A tyrosine on one of the target's helices is the landmark of this site, with aromatic side chains of the binder gathered against it. The site also takes in a nearby loop arginine and several strands bearing both hydrophobic and charged residues. The target is NrdH-redoxin from Bacillales, and the binder is a 116-residue nanobody (VHH). Nothing here has been measured: the structures and the outcomes are all computed predictions.

Target sequence: MSSSKKIVLWSRKGCQACQELKAFLAEKGYSYENVDVEGRDYLRDILELKYGVRHVPVVEIGSHGIYEGITDSDFARIERLLSGSERSGGES

Starting nanobody: QLQLVESGGGLVQAGGSLRLSCTASGSTKMMGWFRQGPGKEREFVAYILISVGIIYYADSVKGRFTISRDNAKNTLYLQMNSLKSEDTAVYYCAADALYYENEDVWGKGTRVTVSS

Modelled complex:
Amino acid sequence: MSSSKKIVLWSRKGCQACQELKAFLAEKGYSYENVDVEGRDYLRDILELKYGVRHVPVVEIGSHGIYEGITDSDFARIERLLSGSERSGGES
Amino acid sequence: QLQLVESGGGLVQAGGSLRLSCTASGSTKMMGWFRQGPGKEREFVAYILISVGIIYYADSVKGRFTISRDNAKNTLYLQMNSLKSEDTAVYYCAADALYYENEDVWGKGTRVTVSS
Repeated sequence: MSSSKKIVLWSRKGCQACQELKAFLAEKGYSYENVDVEGRDYLRDILELKYGVRHVPVVEIGSHGIYEGITDSDFARIERLLSGSERSGGES
Repeated sequence: QLQLVESGGGLVQAGGSLRLSCTASGSTKMMGWFRQGPGKEREFVAYILISVGIIYYADSVKGRFTISRDNAKNTLYLQMNSLKSEDTAVYYCAADALYYENEDVWGKGTRVTVSS
């Protein structure tokens, strides 16, 4: 059974960094759940409670209830987490 | 079109427990509990992103309240333990309107009164 990670993107309208992340995920063919924080201040409260930030974008990556949050738009780290979920770690 | 029906509210002594239920008439991506105490603004209590299973709690209820879900019944539960007078509020269930961007659906609320 293949292990695949799920992606949650916290975003808002008018956010260039959010648009870049959306474009990156689409280009790589990854599906994600979008959580739009526009006009929903309680969603920013949730981000602050869990990750200590009120800004977007925030990417959550994980599976089976275990998720890692990326709050600094670290594309290299995002790619590493997603690439690891697509194939088993191993030596070549 | 999505409807949420809360139940389980009531009068309870401090230190006691109560379990709230919220049944949704259809599928949702996100559900949560909010509350409004006397003279206060509505505040976040607990929330779940159903599709991915991520759960969030307000600091004021961590360790005392537990959110859970019965997928077969489209029902969200809030188990409230070690209740305090500060927990007195109308508790509202909320869910995303799935097909309407940035719109949440709210229940009518269930009153919880914690007496000393």

Numbering runs sequentially along each chain and follows no antibody scheme. In the starting model, binder Phe34, Phe44 and Tyr47 cover the helical face formed by target Tyr42, Leu43, Ile46 and Leu49. Binder Leu49, Val52 and Ile54 lie along the strands, and binder Tyr56 spans the two surfaces. Each design makes one substitution in the incumbent, meaning the best design so far, and is compared with it.

As modelled, L49W is a loss for binding. Binder Leu49 rests against target Val35, and with tryptophan in its place the nanobody has no reliable position on the target. The indole is probably too bulky for this spot on the strands. The starting design remains the incumbent.

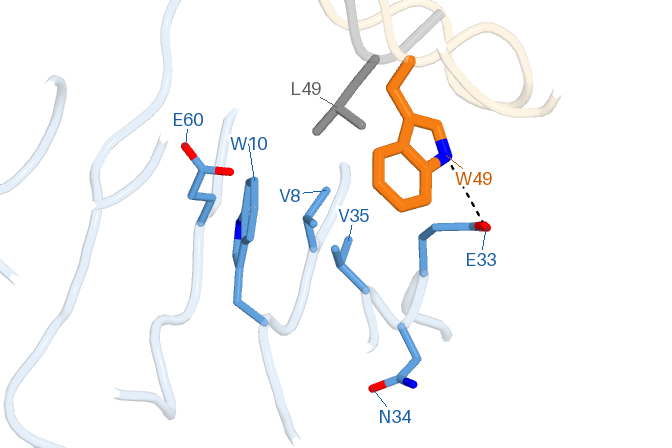
L49W, with the old side chain in gray, the new one in orange, and target residues including Val8, Trp10 and Val35 in blue. Only one of the repeated predictions is pictured each time, with dashes for its possible hydrogen bonds; the description keeps to bonds found in a majority of the models.

The K29V mutant is predicted to bind the target less avidly than the incumbent. Binder Lys29 forms a salt bridge with target Glu33, which a short, uncharged valine cannot do. The modelled complex becomes uncertain, plausibly for want of that pairing, and lysine stays.

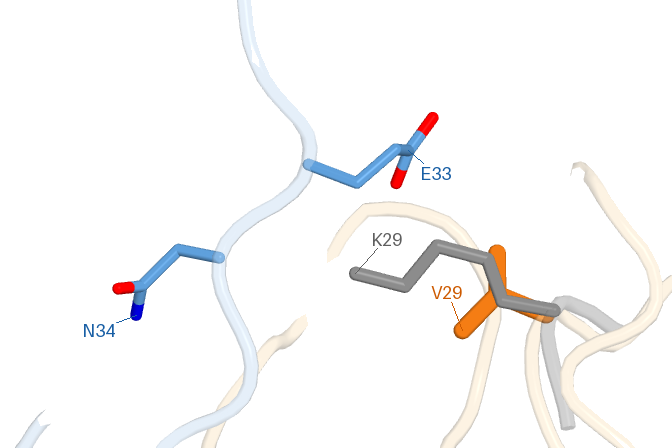
K29V beside target Glu33 and Asn34.

Bottom line on K29T: poorer predicted binding. Threonine offers a hydroxyl, but it has neither the reach nor the charge that lysine brings to target Glu33. No dependable arrangement of the complex emerges, which suggests that polarity alone cannot replace the salt bridge.

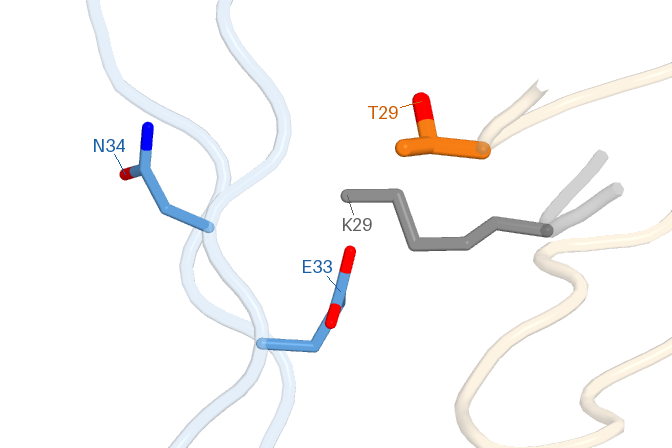
K29T with target Glu33 and Asn34.

There is reason to expect that Y56R makes binding to the target weaker. Binder Tyr56 lies against target Trp10, Ile46 and Lys50 and hydrogen-bonds to target Glu60. Arginine could in principle pair with that glutamate, yet the variant cannot be placed with confidence. Losing the ring and adding positive charge near target Lys50 may both contribute.

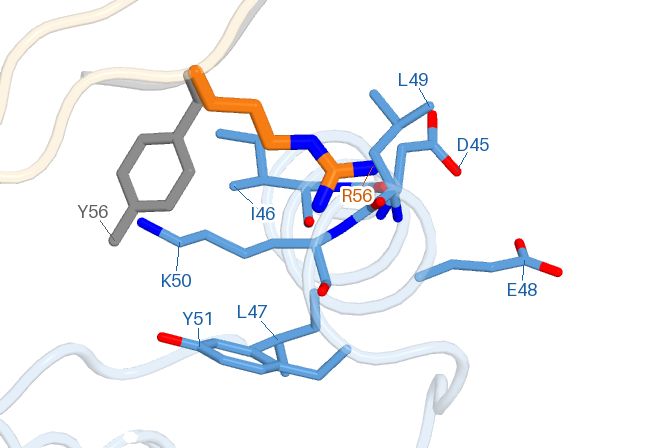
Y56R, with the variant laid onto the earlier design's pose, beside target residues Asp45 through Tyr51.

Against the target, the D104W form is predicted to perform worse than the incumbent. Binder Asp104 makes a salt bridge with target Arg40, and it both touches and hydrogen-bonds to target Tyr42. Tryptophan removes the carboxylate behind those polar interactions, a likely reason why the binding mode is left unresolved.

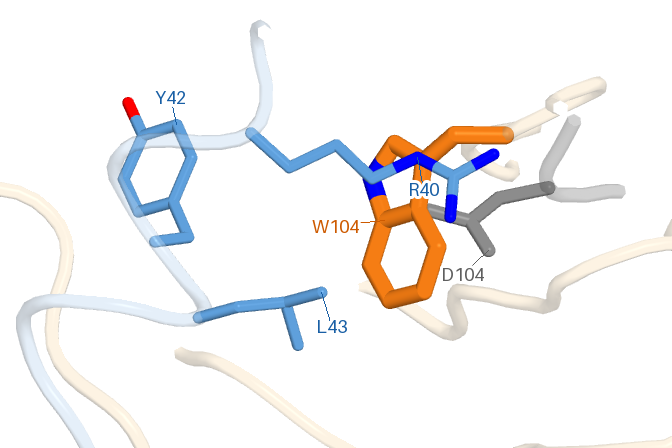
D104W near target Arg40, Tyr42 and Leu43.

Binding-wise, the L49F variant is modelled as impaired. Phenylalanine is hydrophobic like the leucine that meets target Val35, but it yields no trustworthy complex. A rigid ring seems a poor fit here even when it is smaller than tryptophan's.

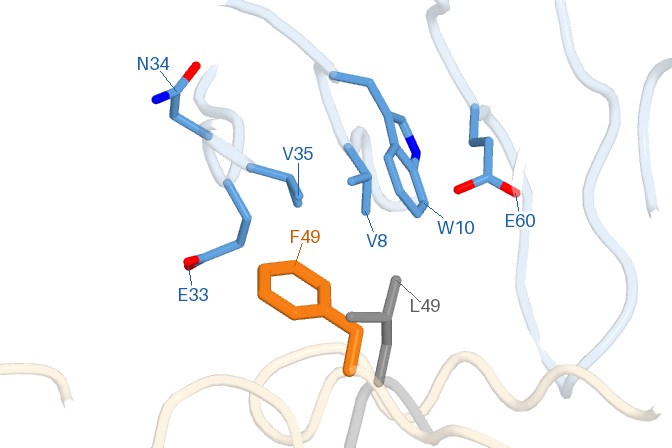
L49F with target residues including Val8, Trp10, Glu33 and Val35.

Going by the prediction, Y47H is a non-event for binding. Binder Tyr47 touches target Tyr42, Leu43 and Ile46, whereas the smaller histidine keeps only Ile46. Elsewhere, binder Met30 reaches target Val35, binder Asp96 gains a salt bridge with target Arg40, and binder Glu101 no longer sits close to the like charge of target Asp36. These shifts may offset the lost packing, or that packing may matter little. The substitution is not carried forward.

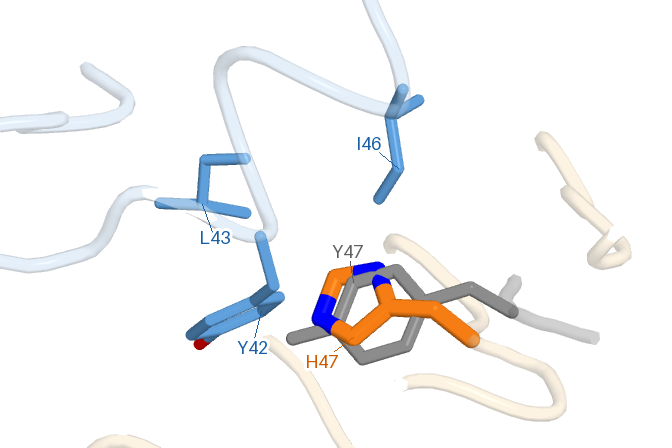
Y47H alongside target Tyr42, Leu43 and Ile46.

The K29E mutant is expected to bind less avidly than the incumbent. It replaces the positive partner of target Glu33 with another acid, and the nanobody's placement becomes doubtful. Repulsion may play a part, but the uncharged replacements also fare worse, so the missing lysine interaction is the simpler explanation.

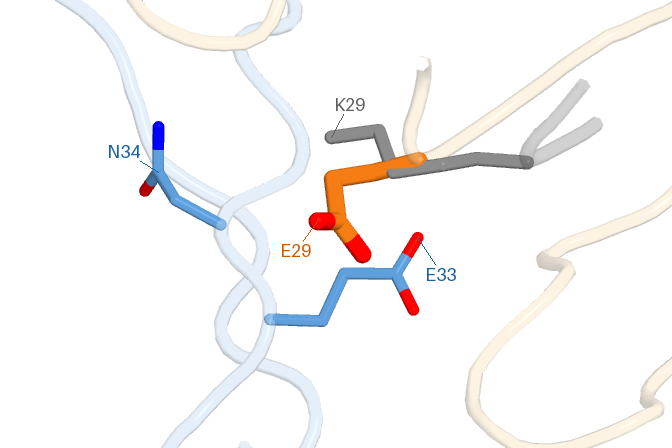
K29E next to target Glu33 and Asn34.

Bottom line on D96E: improved binding in the model. Binder Asp96 only grazes target Arg40, while glutamate, longer by one methylene, forms a salt bridge with it. The extra reach appears to put an existing charge to use. Other contacts appear too: binder Asn102 hydrogen-bonds to target Arg40, binder Trp106 settles against target Tyr42, and binder Met30 meets target Val35. This design becomes the incumbent.

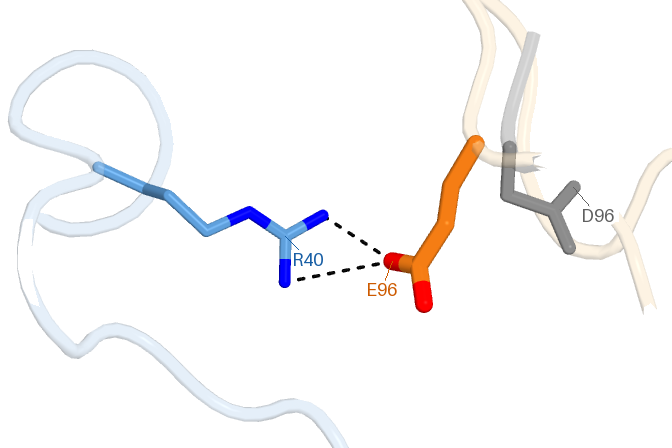
D96E and target Arg40.

There is reason to expect that K29W makes binding far weaker. In the new incumbent, binder Lys29 lies against target Glu33, forms a salt bridge with it and hydrogen-bonds to the backbone of target Asn34. With tryptophan there is no well-defined complex. A large neutral ring presumably cannot stand in for a flexible, charged chain along this strand.

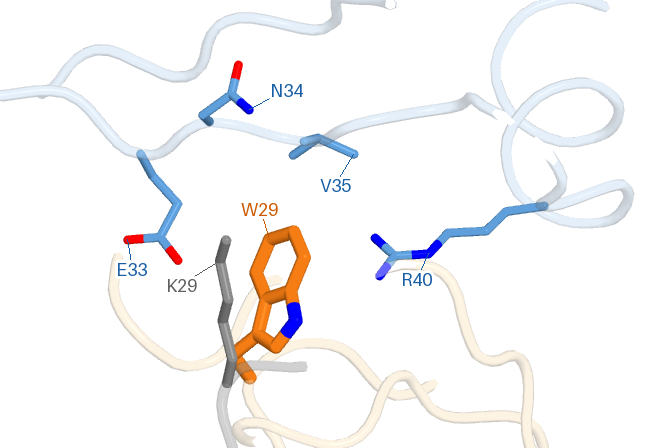
K29W with target Glu33, Asn34, Val35 and Arg40.

Against the target, the D104M form has worse computed performance than the incumbent. Methionine cannot reproduce aspartate's salt bridge to target Arg40 and is a poor hydrogen-bond partner for target Tyr42, and the variant has no settled position. Since a flexible chain falls short as well as a rigid indole, loss of the carboxylate is the likely common cause.

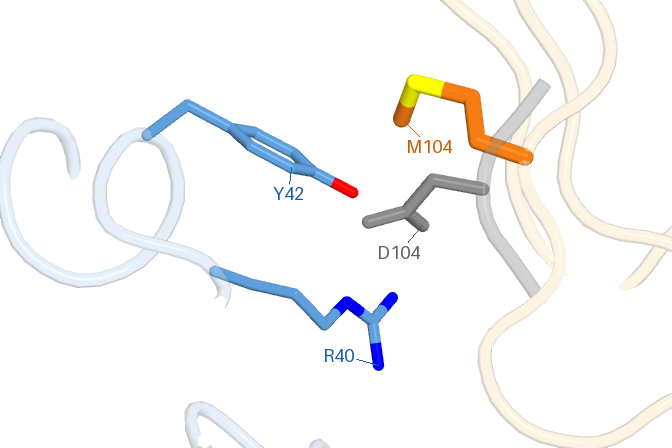
D104M beside target Arg40 and Tyr42.

Binding-wise, the E101D variant is predicted to be essentially unchanged. Binder Glu101 sits near another acid, target Asp36, and the shorter aspartate makes no persistent contact with the target. Withdrawing the charge brings no clear benefit, so any repulsion is probably mild. The incumbent keeps its glutamate.

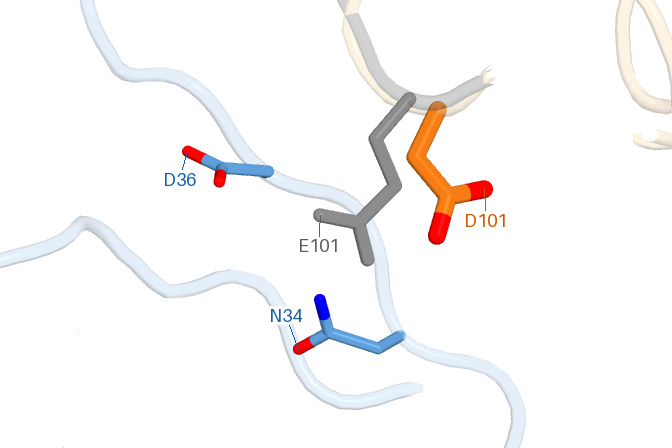
E101D with target Asn34 and Asp36.

On the computed evidence, L49Y is a loss for binding. Binder Leu49 now nestles against target Val8 and Val35, whereas tyrosine leaves the geometry of the complex in doubt. Tryptophan, phenylalanine and tyrosine all fare worse here, pointing to a space that suits a compact aliphatic side chain.

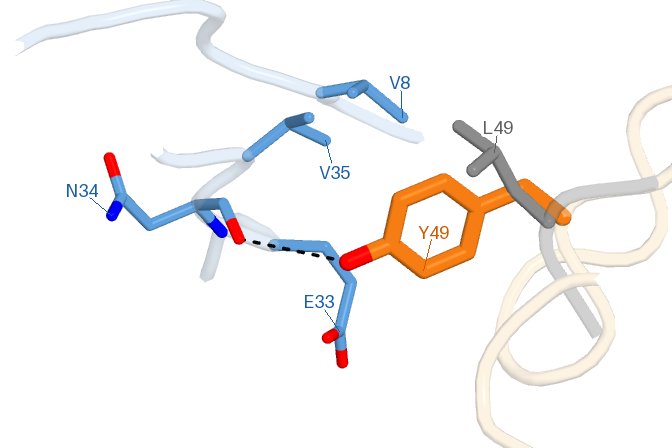
L49Y among target Val8, Glu33, Asn34 and Val35.

The V52Y mutant should, by prediction, bind less avidly than the incumbent. Binder Val52 touches target Lys6 and Val8, and its backbone hydrogen-bonds to target Tyr67. Tyrosine spreads across target Lys6, Ile7, Val8 and Glu33, but the hydrogen bond is gone. The ring may displace the binder's loop, at a cost that the broader contact does not repay.

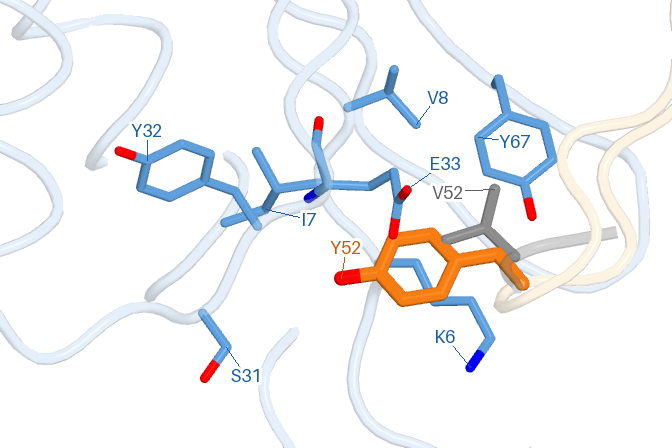
V52Y with target residues including Lys6, Ile7, Val8, Glu33 and Tyr67.

Bottom line on L49V: predicted binding is about the same. Leucine's contacts with target Val8 and Val35 give way to a valine contact with target Glu33. This tolerance supports the idea that the aromatics suffer from their size or shape more than from the loss of leucine's particular contacts. Leucine is retained.

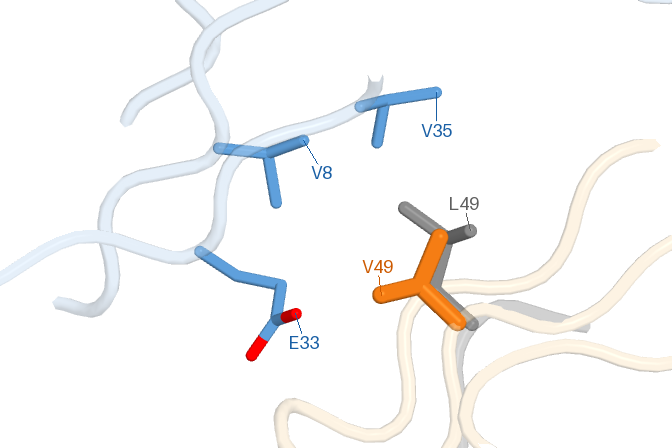
L49V near target Val8, Glu33 and Val35.

There is reason to expect that Y47S makes binding neither stronger nor weaker. Tyrosine covers target Tyr42, Leu43 and Ile46, while serine only brushes Ile46. Binder Met30 shifts from target Val35 to Leu43, and binder Glu96 presses against target Arg40. Packing is lost between binder Tyr56 and target Glu60, and between binder Trp106 and target Tyr42. Taken with the histidine result, this suggests that binder Tyr47 is dispensable despite its place on the helix. The incumbent is unchanged.

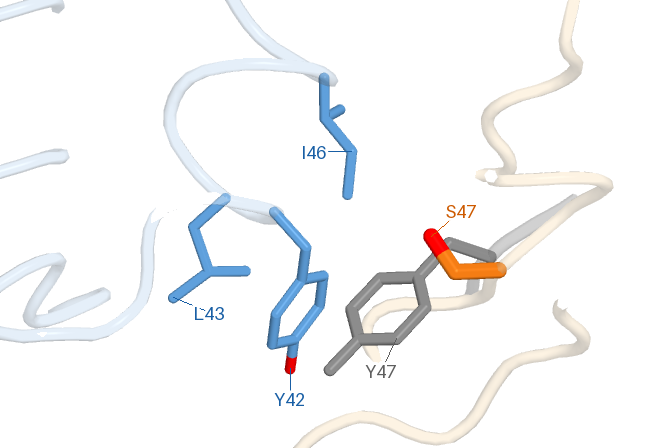
Y47S with target Tyr42, Leu43 and Ile46.

Against the target, the M30R form is predicted to perform far better than the incumbent. Binder Met30 simply touches target Val35. Arginine keeps that contact, lies along target Glu33 and forms a salt bridge with it, and hydrogen-bonds to the backbone of target Asn34. Binder Lys29 gives up those same polar interactions, so the role passes to its neighbour. Arginine seems to serve this strand better by combining packing and charge pairing, even with the like charge of target Arg40 close by. M30R joins D96E in the incumbent.

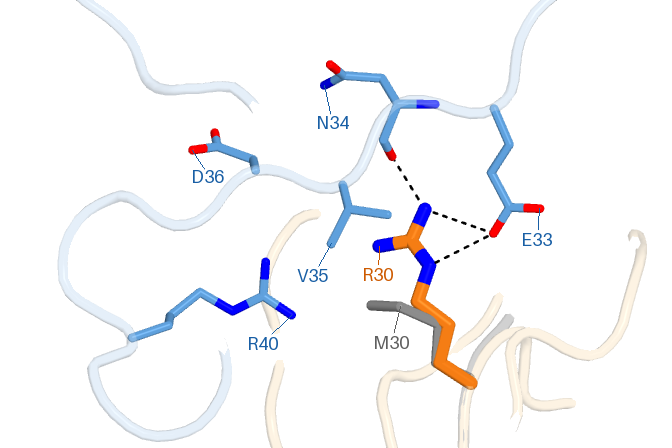
M30R beside target Glu33, Asn34, Val35, Asp36 and Arg40.

Binding-wise, the R30S variant is expected to be impaired. Arginine's contacts with target Glu33, Asn34 and Val35 disappear, and serine makes no lasting ones of its own. This is consistent with a position that benefits from length and positive charge, and arginine stays.

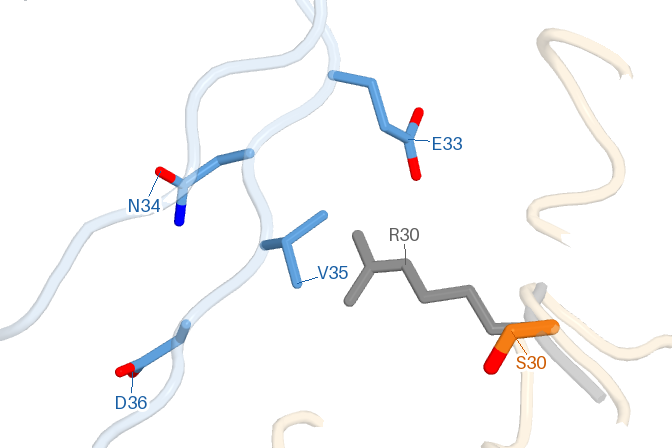
R30S with target Glu33, Asn34, Val35 and Asp36.

As modelled, I54R is a gain for binding. Binder Ile54 rests on target Val8 and Tyr67. Arginine keeps the Tyr67 contact and adds a salt bridge with target Glu60, its long chain supplying both nonpolar surface and a charged tip. That pairing apparently outweighs the costs: binder positions 52 and 54 lose touch with target Val8, and binder Lys62 comes near the like charge of target Lys50. The substitution is carried forward.

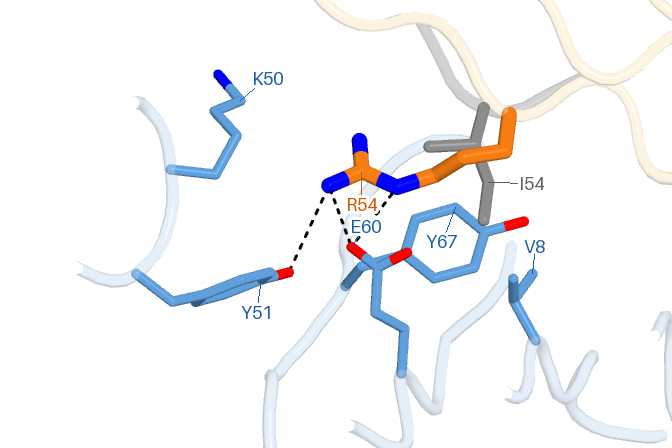
I54R among target Val8, Lys50, Tyr51, Glu60 and Tyr67.

The best design overall combines M30R, I54R and D96E. It is predicted to bind far better than the starting nanobody, and its interface is modelled with confidence.

Final sequence: QLQLVESGGGLVQAGGSLRLSCTASGSTKRMGWFRQGPGKEREFVAYILISVGRIYYADSVKGRFTISRDNAKNTLYLQMNSLKSEDTAVYYCAAEALYYENEDVWGKGTRVTVSS

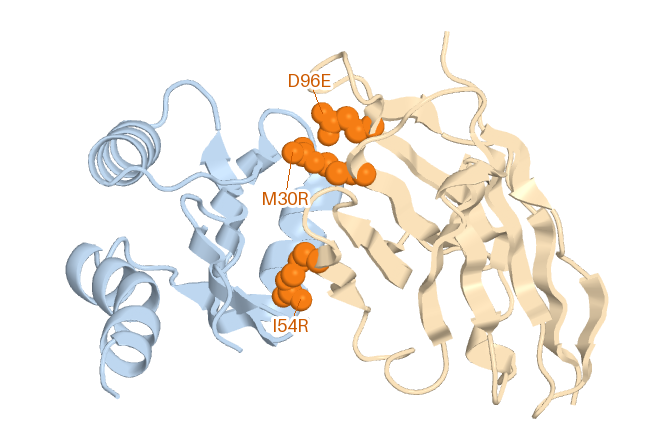
The whole final complex, with the target in pale blue, the binder in pale orange, and the side chains changed by M30R, I54R and D96E as orange spheres.

Against this target, the predictions favor hydrophobic contacts bordered by charged side chains long enough to reach their partners. Arginine at binder position 30 serves target Glu33 and the Asn34 backbone, arginine at binder position 54 pairs with target Glu60, and glutamate at binder position 96 reaches target Arg40. Binder Asp104, which engages target Arg40 and Tyr42, is best kept, as is binder Tyr56 between helix and strands. Binder Phe34, Phe44 and Trp106 cover the helical face, though no substitution tests them.

The predictions also favor a compact aliphatic residue, leucine or valine, at binder position 49, while binder positions 47 and 101 tolerate the smaller residues tried. Lysine is the safer choice at binder position 29, although all its replacements precede the handover of its polar contacts to binder Arg30. The changes to avoid in the binder are aromatic rings at 49, tyrosine at 52, arginine at 56, hydrophobic residues at 104, and any substitution that removes the positive side chain paired with target Glu33.